The target was 2-oxo-4-hydroxy-4-carboxy-5-ureidoimidazoline decarboxylase from Micrococcales.

Target sequence: MIDDTPRTRELLTTALHVRRWVDEVAAGCPYDDVEAMLPVADLAARHLSDAEVGEAMAGHPRIGERGTGSGAALSRSEQSSSTTEDPALVAAMAEGNAAYEQRFGRIFLIRAAGRTRPEILAELRRRLTSDPETETREAADQLRQIALLRLNTLFA

Starting minibinder: SKKKEIRARNRAQFKALFILYKRLTPEDGPSYQEAKSLFQKAIAANSLKDQKKYAKKLIKLVEKQKEIDEDLKQLILENLEDIVKR

Backbone model:
Amino acid sequence: MIDDTPRTRELLTTALHVRRWVDEVAAGCPYDDVEAMLPVADLAARHLSDAEVGEAMAGHPRIGERGTGSGAALSRSEQSSSTTEDPALVAAMAEGNAAYEQRFGRIFLIRAAGRTRPEILAELRRRLTSDPETETREAADQLRQIALLRLNTLFA
Amino acid sequence: SKKKEIRARNRAQFKALFILYKRLTPEDGPSYQEAKSLFQKAIAANSLKDQKKYAKKLIKLVEKQKEIDEDLKQLILENLEDIVKR
């Protein structure tokens, strides 16, 4: 049983830092379990506005930065990979992230679970060439996917 | 039980769809009160048969909505159809 409590709202905020979304998902409480919450969370995260995308980005650290609070441990786990990385791949990711941030004014976000590092780099390069409106919609979709993944962990 | 789990999932979907519907439609429109009544009955329903009945009624009402963005209307309709099919 998941009830509308300050703790529940804290966990929702960790999943997606968007006040409207947190309020809408919490309004569906009580939920029997996370499986009952996921459809509500998904629907509420469709069509995030540009302002809401910006609001959500406050909870996502850059490479080399540490976030504070409950989101930081999840971010490290979500970005965890194999023990050894190709130095050329590391350099390409750093270059791509810098170019992305310079062009779009925000960090690059992608649901990393289920993707290899070369796949992430390919997506970064593809999305770097998108027009800003298209890229904002893609970032919103990735934020939604990351949120749903986080809910499974946070409410397990 | 399996039926209890299905009813609970349907109820959560009705709650989510009602929240979305309220965001997308004006409160002073004539169809809003009809939709509100149907969503409230769907959320309160204690049987799969009643949940499916109210989902079908909501489908007909939502199909006629002209003020809802077509992609969002289709999303609502797909979720309601899922309930009917369970």

Every structure and binding outcome here is a prediction from a modeled interface, not a measurement.

Introducing A16E/R23Y into the starting design, our first reference, gave looser predicted binding. On the binder's first helix, A16 had rested against target V40, while R23 formed a salt bridge with target E24 despite lying near the positively charged target R20. The candidate had no reliable bound pose. Putting a charge against valine and removing the salt bridge could each have hurt.

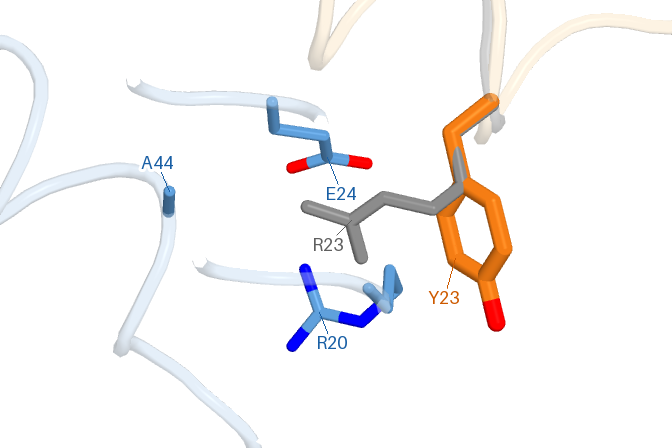
R23Y laid onto the earlier pose near target R20, E24 and A44, with the old side chain gray, the new one orange and target residues blue. These views use one predicted model apiece and draw its polar contacts as dashes; the description keeps to bonds found in a majority of the models.

Swap in Q13R/R23K/N79T and the binder ended up weaker in the prediction. Binder Q13 had made no consistent contact, and N79, on the fourth helix, only grazed target L43. Lysine kept the positive charge at position 23, though without arginine's reach. The complex could not be modeled with confidence, so the cause remained open.

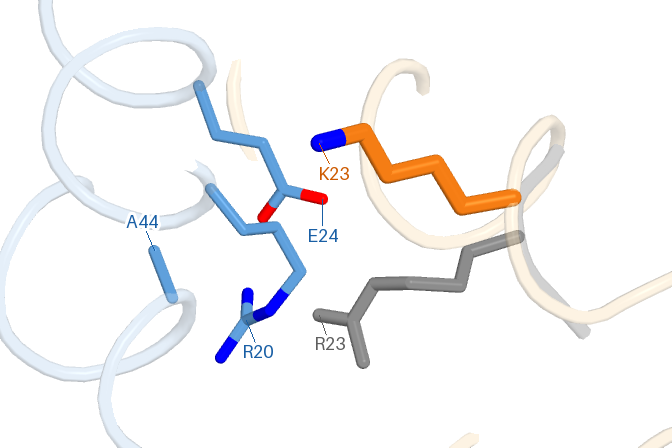
R23K laid onto the earlier pose, with target R20, E24 and A44.

Checked in silico, K4A/A8K/K85N looked like an upgrade and became the reference. Binder positions 4 and 85 had no lasting contact before or after. On the first helix, A8 had just brushed target D32, whereas K8 lay against it and formed a salt bridge with target D33. Binder A12 also gained packing on target A36, and binder K15 a hydrogen bond to the backbone of target P30. Lysine suited this acidic loop, although this candidate alone could not assign the credit.

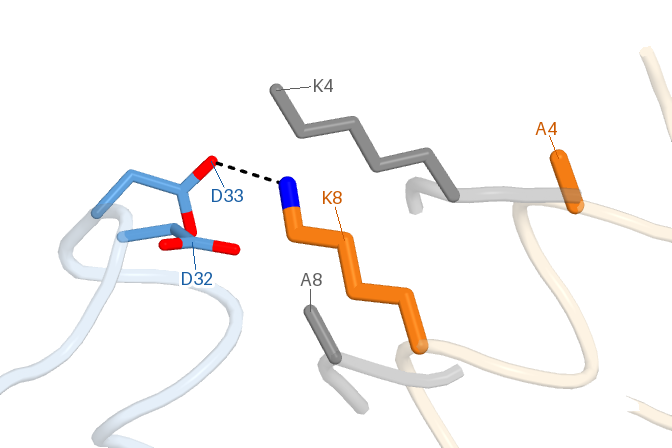
A8K and K4A, with target D32 and D33.

The I19V/L72G variant showed reduced predicted binding. Valine still packed against target E24, as binder I19 had, but glycine gave up the contact between L72, on the binder's fourth helix, and target H47. That loss, or glycine's tendency to loosen helices, may have mattered, though the shorter valine could have contributed.

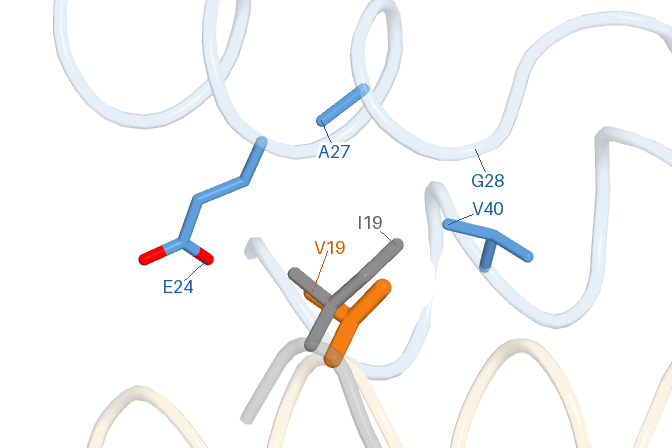
I19V, with target E24, A27, G28 and V40.

Variant R23N/D71Q behaved as a severely compromised binder in the model, with no dependable pose. Binder R23 had packed against target R20 and E24 and paired with the latter's charge, while binder D71 had only skimmed target H47. A short, neutral asparagine could not supply that salt bridge, making it the likelier culprit of the two.

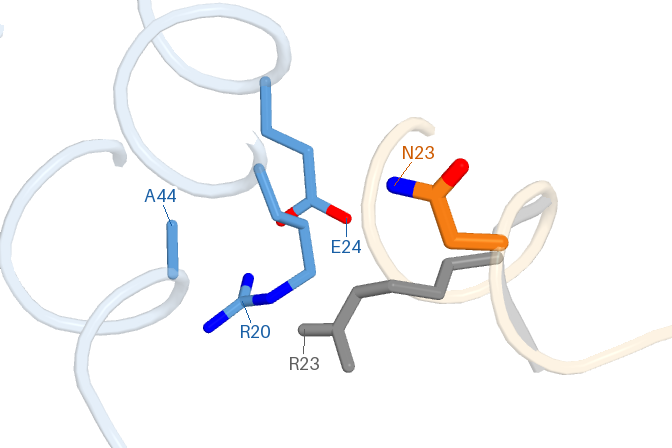
R23N laid onto the earlier pose, with target R20, E24 and A44.

What K8A produced was weaker predicted binding. Restoring alanine removed the salt bridge to target D33 and left only a glancing contact with target D32. Binder K15 picked up packing on target G28 but lost its hydrogen bond to target P30, and binder A12 came off target A36. This reversal isolated the value of the lysine, which seemed to help seat the neighboring stretch of helix too. K8 stayed.

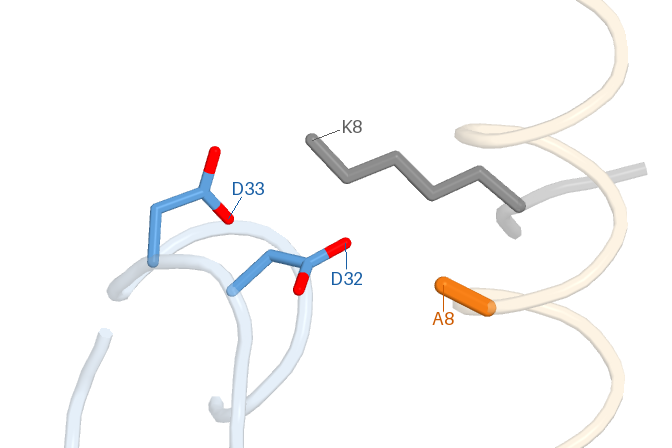
K8A, with target D32 and D33.

Introducing L72D gave tighter predicted binding and a new reference. Leucine had simply leaned on target H47, while aspartate formed a hydrogen bond with it. A histidine ring can donate a hydrogen bond to a carboxylate, so this loop residue apparently preferred a polar partner to a greasy one. Glycine had offered neither.

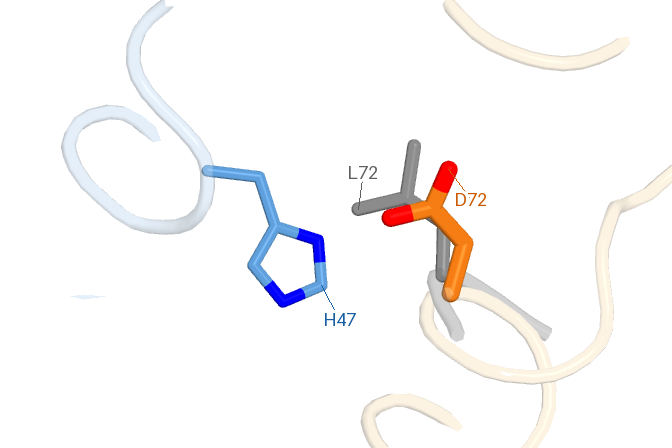
L72D, with target H47.

With Q13F/K15W/L17E swapped in, the binder ended up much weaker by prediction, and its placement was uncertain. Binder Q13 had only brushed target P39, but K15 had hydrogen bonded to the backbone of target G28 and P30 and packed on G28 and V40. Binder L17 had rested on target L43. Tryptophan could hardly reproduce lysine's flexible reach, and glutamate was a poor match for leucine, but the individual effects could not be separated.

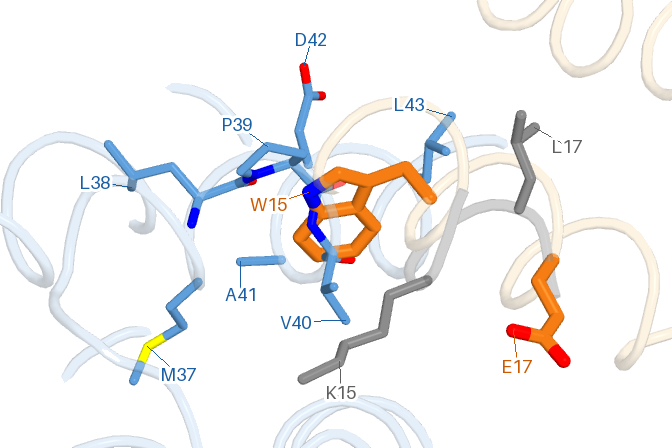
K15W and L17E laid onto the earlier pose, with target residues M37 through L43.

In silico, L20F looked like an upgrade, and it was carried forward. L20, on the binder's first helix, had made no steady contact, whereas phenylalanine packed against target L43. The larger ring probably bridged a gap to this hydrophobic side chain.

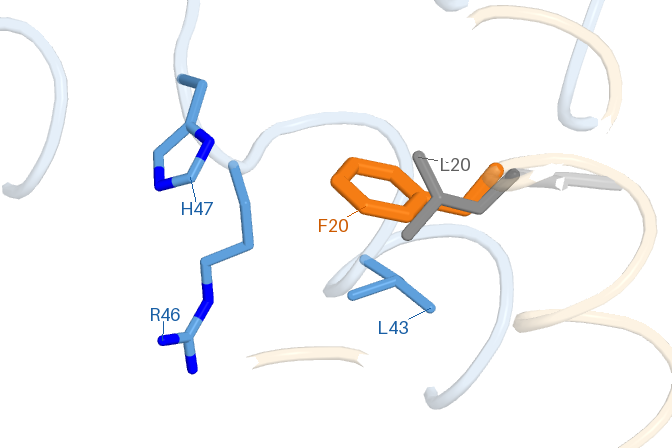
L20F, with target L43, R46 and H47.

The A35V variant showed essentially unchanged predicted binding. Position 35 lay on the binder's second helix, and neither alanine nor valine engaged the target. The reference kept alanine.

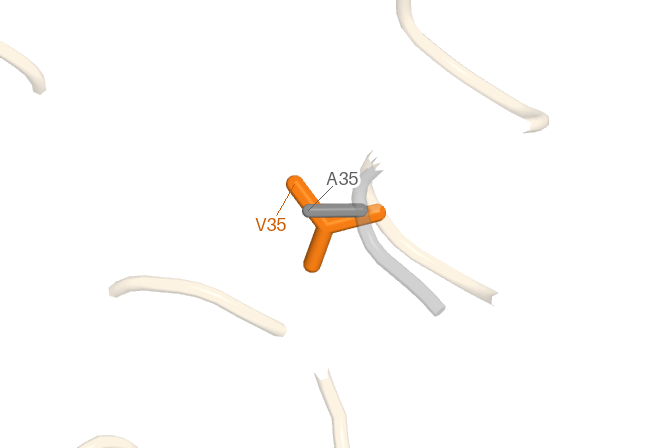
A35V, with no target residue close enough to draw.

Variant I19Q/F20W behaved as a badly compromised binder in the prediction. Binder I19 had packed on target E24 and binder F20 on target L43, but the candidate had no trustworthy pose. Glutamine may have been too polar to replace isoleucine, or tryptophan too bulky for the space phenylalanine filled.

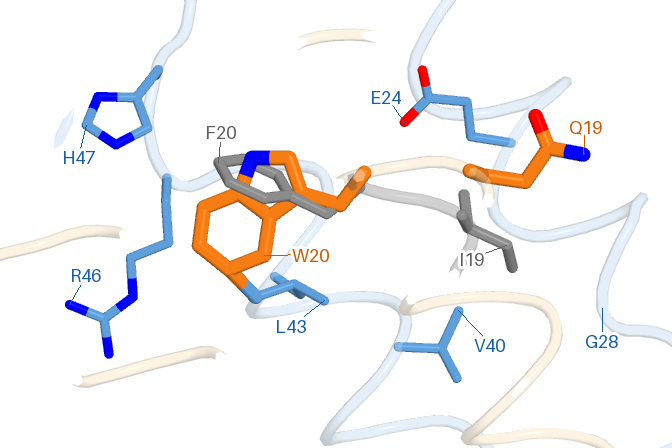
F20W and I19Q, with target E24, G28, V40, L43, R46 and H47.

What D71E produced was practically unaltered predicted binding. The faint contact between binder D71 and target H47 disappeared. Elsewhere, binder F20 gained packing on H47 and binder R23 hydrogen bonded to the backbone of target L43 and R46, while binder A12 lost target P39. The reshuffling brought no net benefit, and the substitution was not kept.

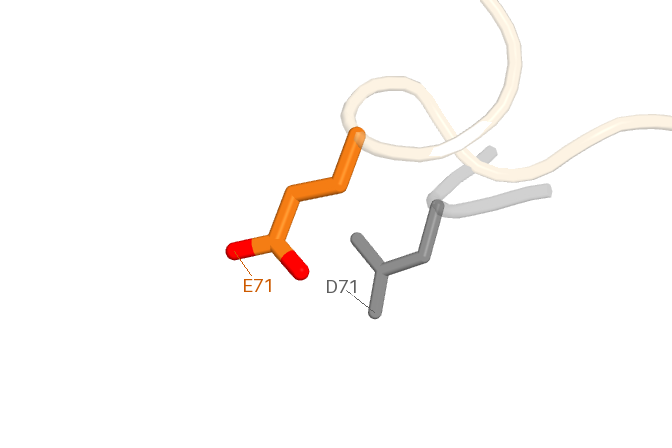
D71E, with no target residue close enough to draw.

Introducing A16R led to far looser predicted binding. Binder A16 had nestled against target P39, V40 and L43, and with arginine no convincing pose emerged. This snug, nonpolar spot probably had no room for a long, charged side chain, which would also fit the earlier result with glutamate there.

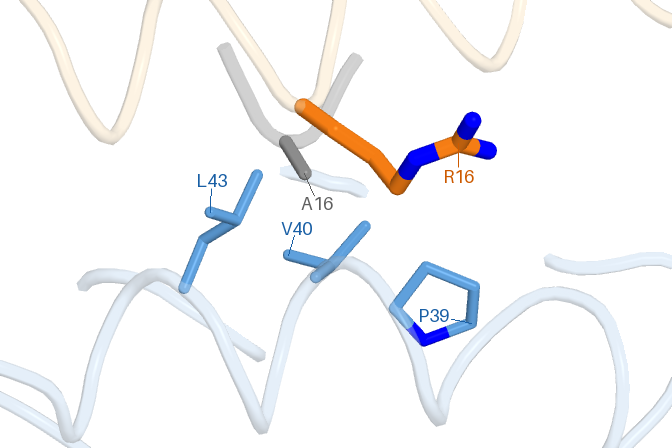
A16R, with target P39, V40 and L43.

Swap in F20H and the binder ended up weaker in the model. Histidine still packed on target L43 and even added a hydrogen bond to target E24. However, binder K8 lost its salt bridge to target D33, binder A12 lost target P39, and binder A16 lost target L43. The polar ring may have shifted the first helix, gaining a local bond at the expense of the wider fit. F20 stayed.

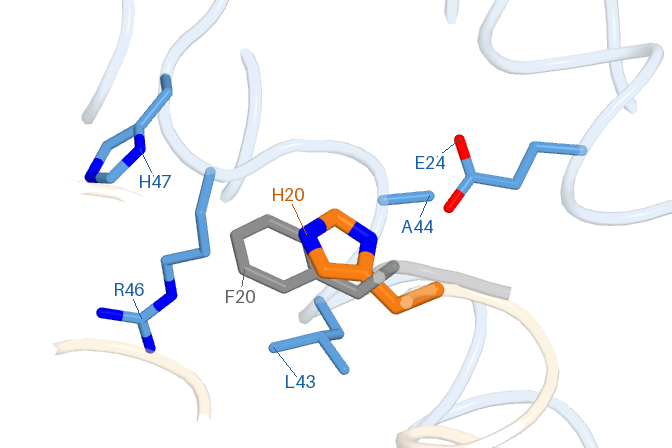
F20H, with target E24, L43, A44, R46 and H47.

Checked computationally, N46K looked like a wash. This binder loop position made no sustained contact as either asparagine or lysine, so the added charge had no evident partner. The reference was unchanged.

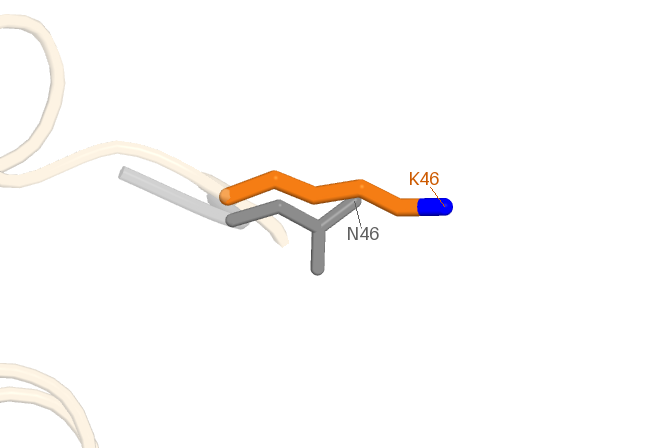
N46K, with no target residue close enough to draw.

The L17I/K56R variant showed improved predicted binding and became the reference. Binder L17 had packed on target L43, while isoleucine only grazed it, and binder N79 now packed there. Position 56, on the binder's third helix, stayed out of contact. A subtle repacking around target L43 was possible, but the contacts did not clearly explain the gain or show which substitution caused it.

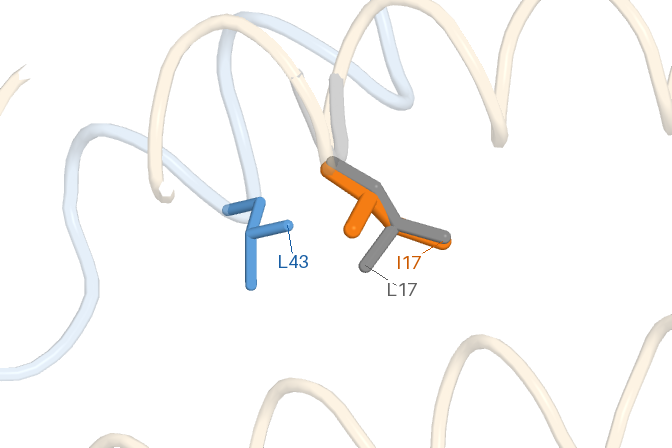
L17I, with target L43.

That candidate was the best overall. It carried K4A/A8K/L17I/L20F/K56R/L72D/K85N, had a confidently modeled interface, and was predicted to bind far better than the starting design.

Final minibinder: SKKAEIRKRNRAQFKAIFIFYKRLTPEDGPSYQEAKSLFQKAIAANSLKDQKKYARKLIKLVEKQKEIDEDDKQLILENLEDIVNR

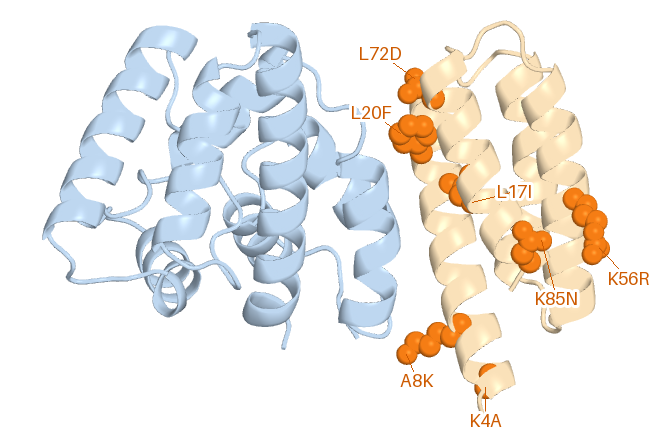
The final complex, with the target pale blue, the binder pale orange and side chains that differ from the start as orange spheres.

For this target, the predictions favored a nonpolar center flanked by well-placed polar contacts, mostly from the binder's first helix. In the center, small alanines at binder positions 12 and 16 fitted against the target surface formed by A36, P39, V40 and L43. Binder I19 covered target E24 and V40, and phenylalanine at binder position 20 did better against target L43 than leucine or histidine. From the fourth helix, binder L75 packed on target L43, R46 and H47, with binder N79 also meeting L43.

Around that center, the predictions favored lysine at binder position 8 for target D33 and aspartate at binder position 72 for target H47. The best design also retained K15 for the target backbone at G28 and P30, and R23 for target E24, though these two were only ever replaced alongside other substitutions.

The clearest things to avoid were a bulky, charged side chain at binder position 16, a polar ring at 20, and loss of the lysine at 8. Combinations that replaced binder K15, I19 or R23 also fared worse, while single substitutions at binder positions 35, 46 and 71 made little predicted difference.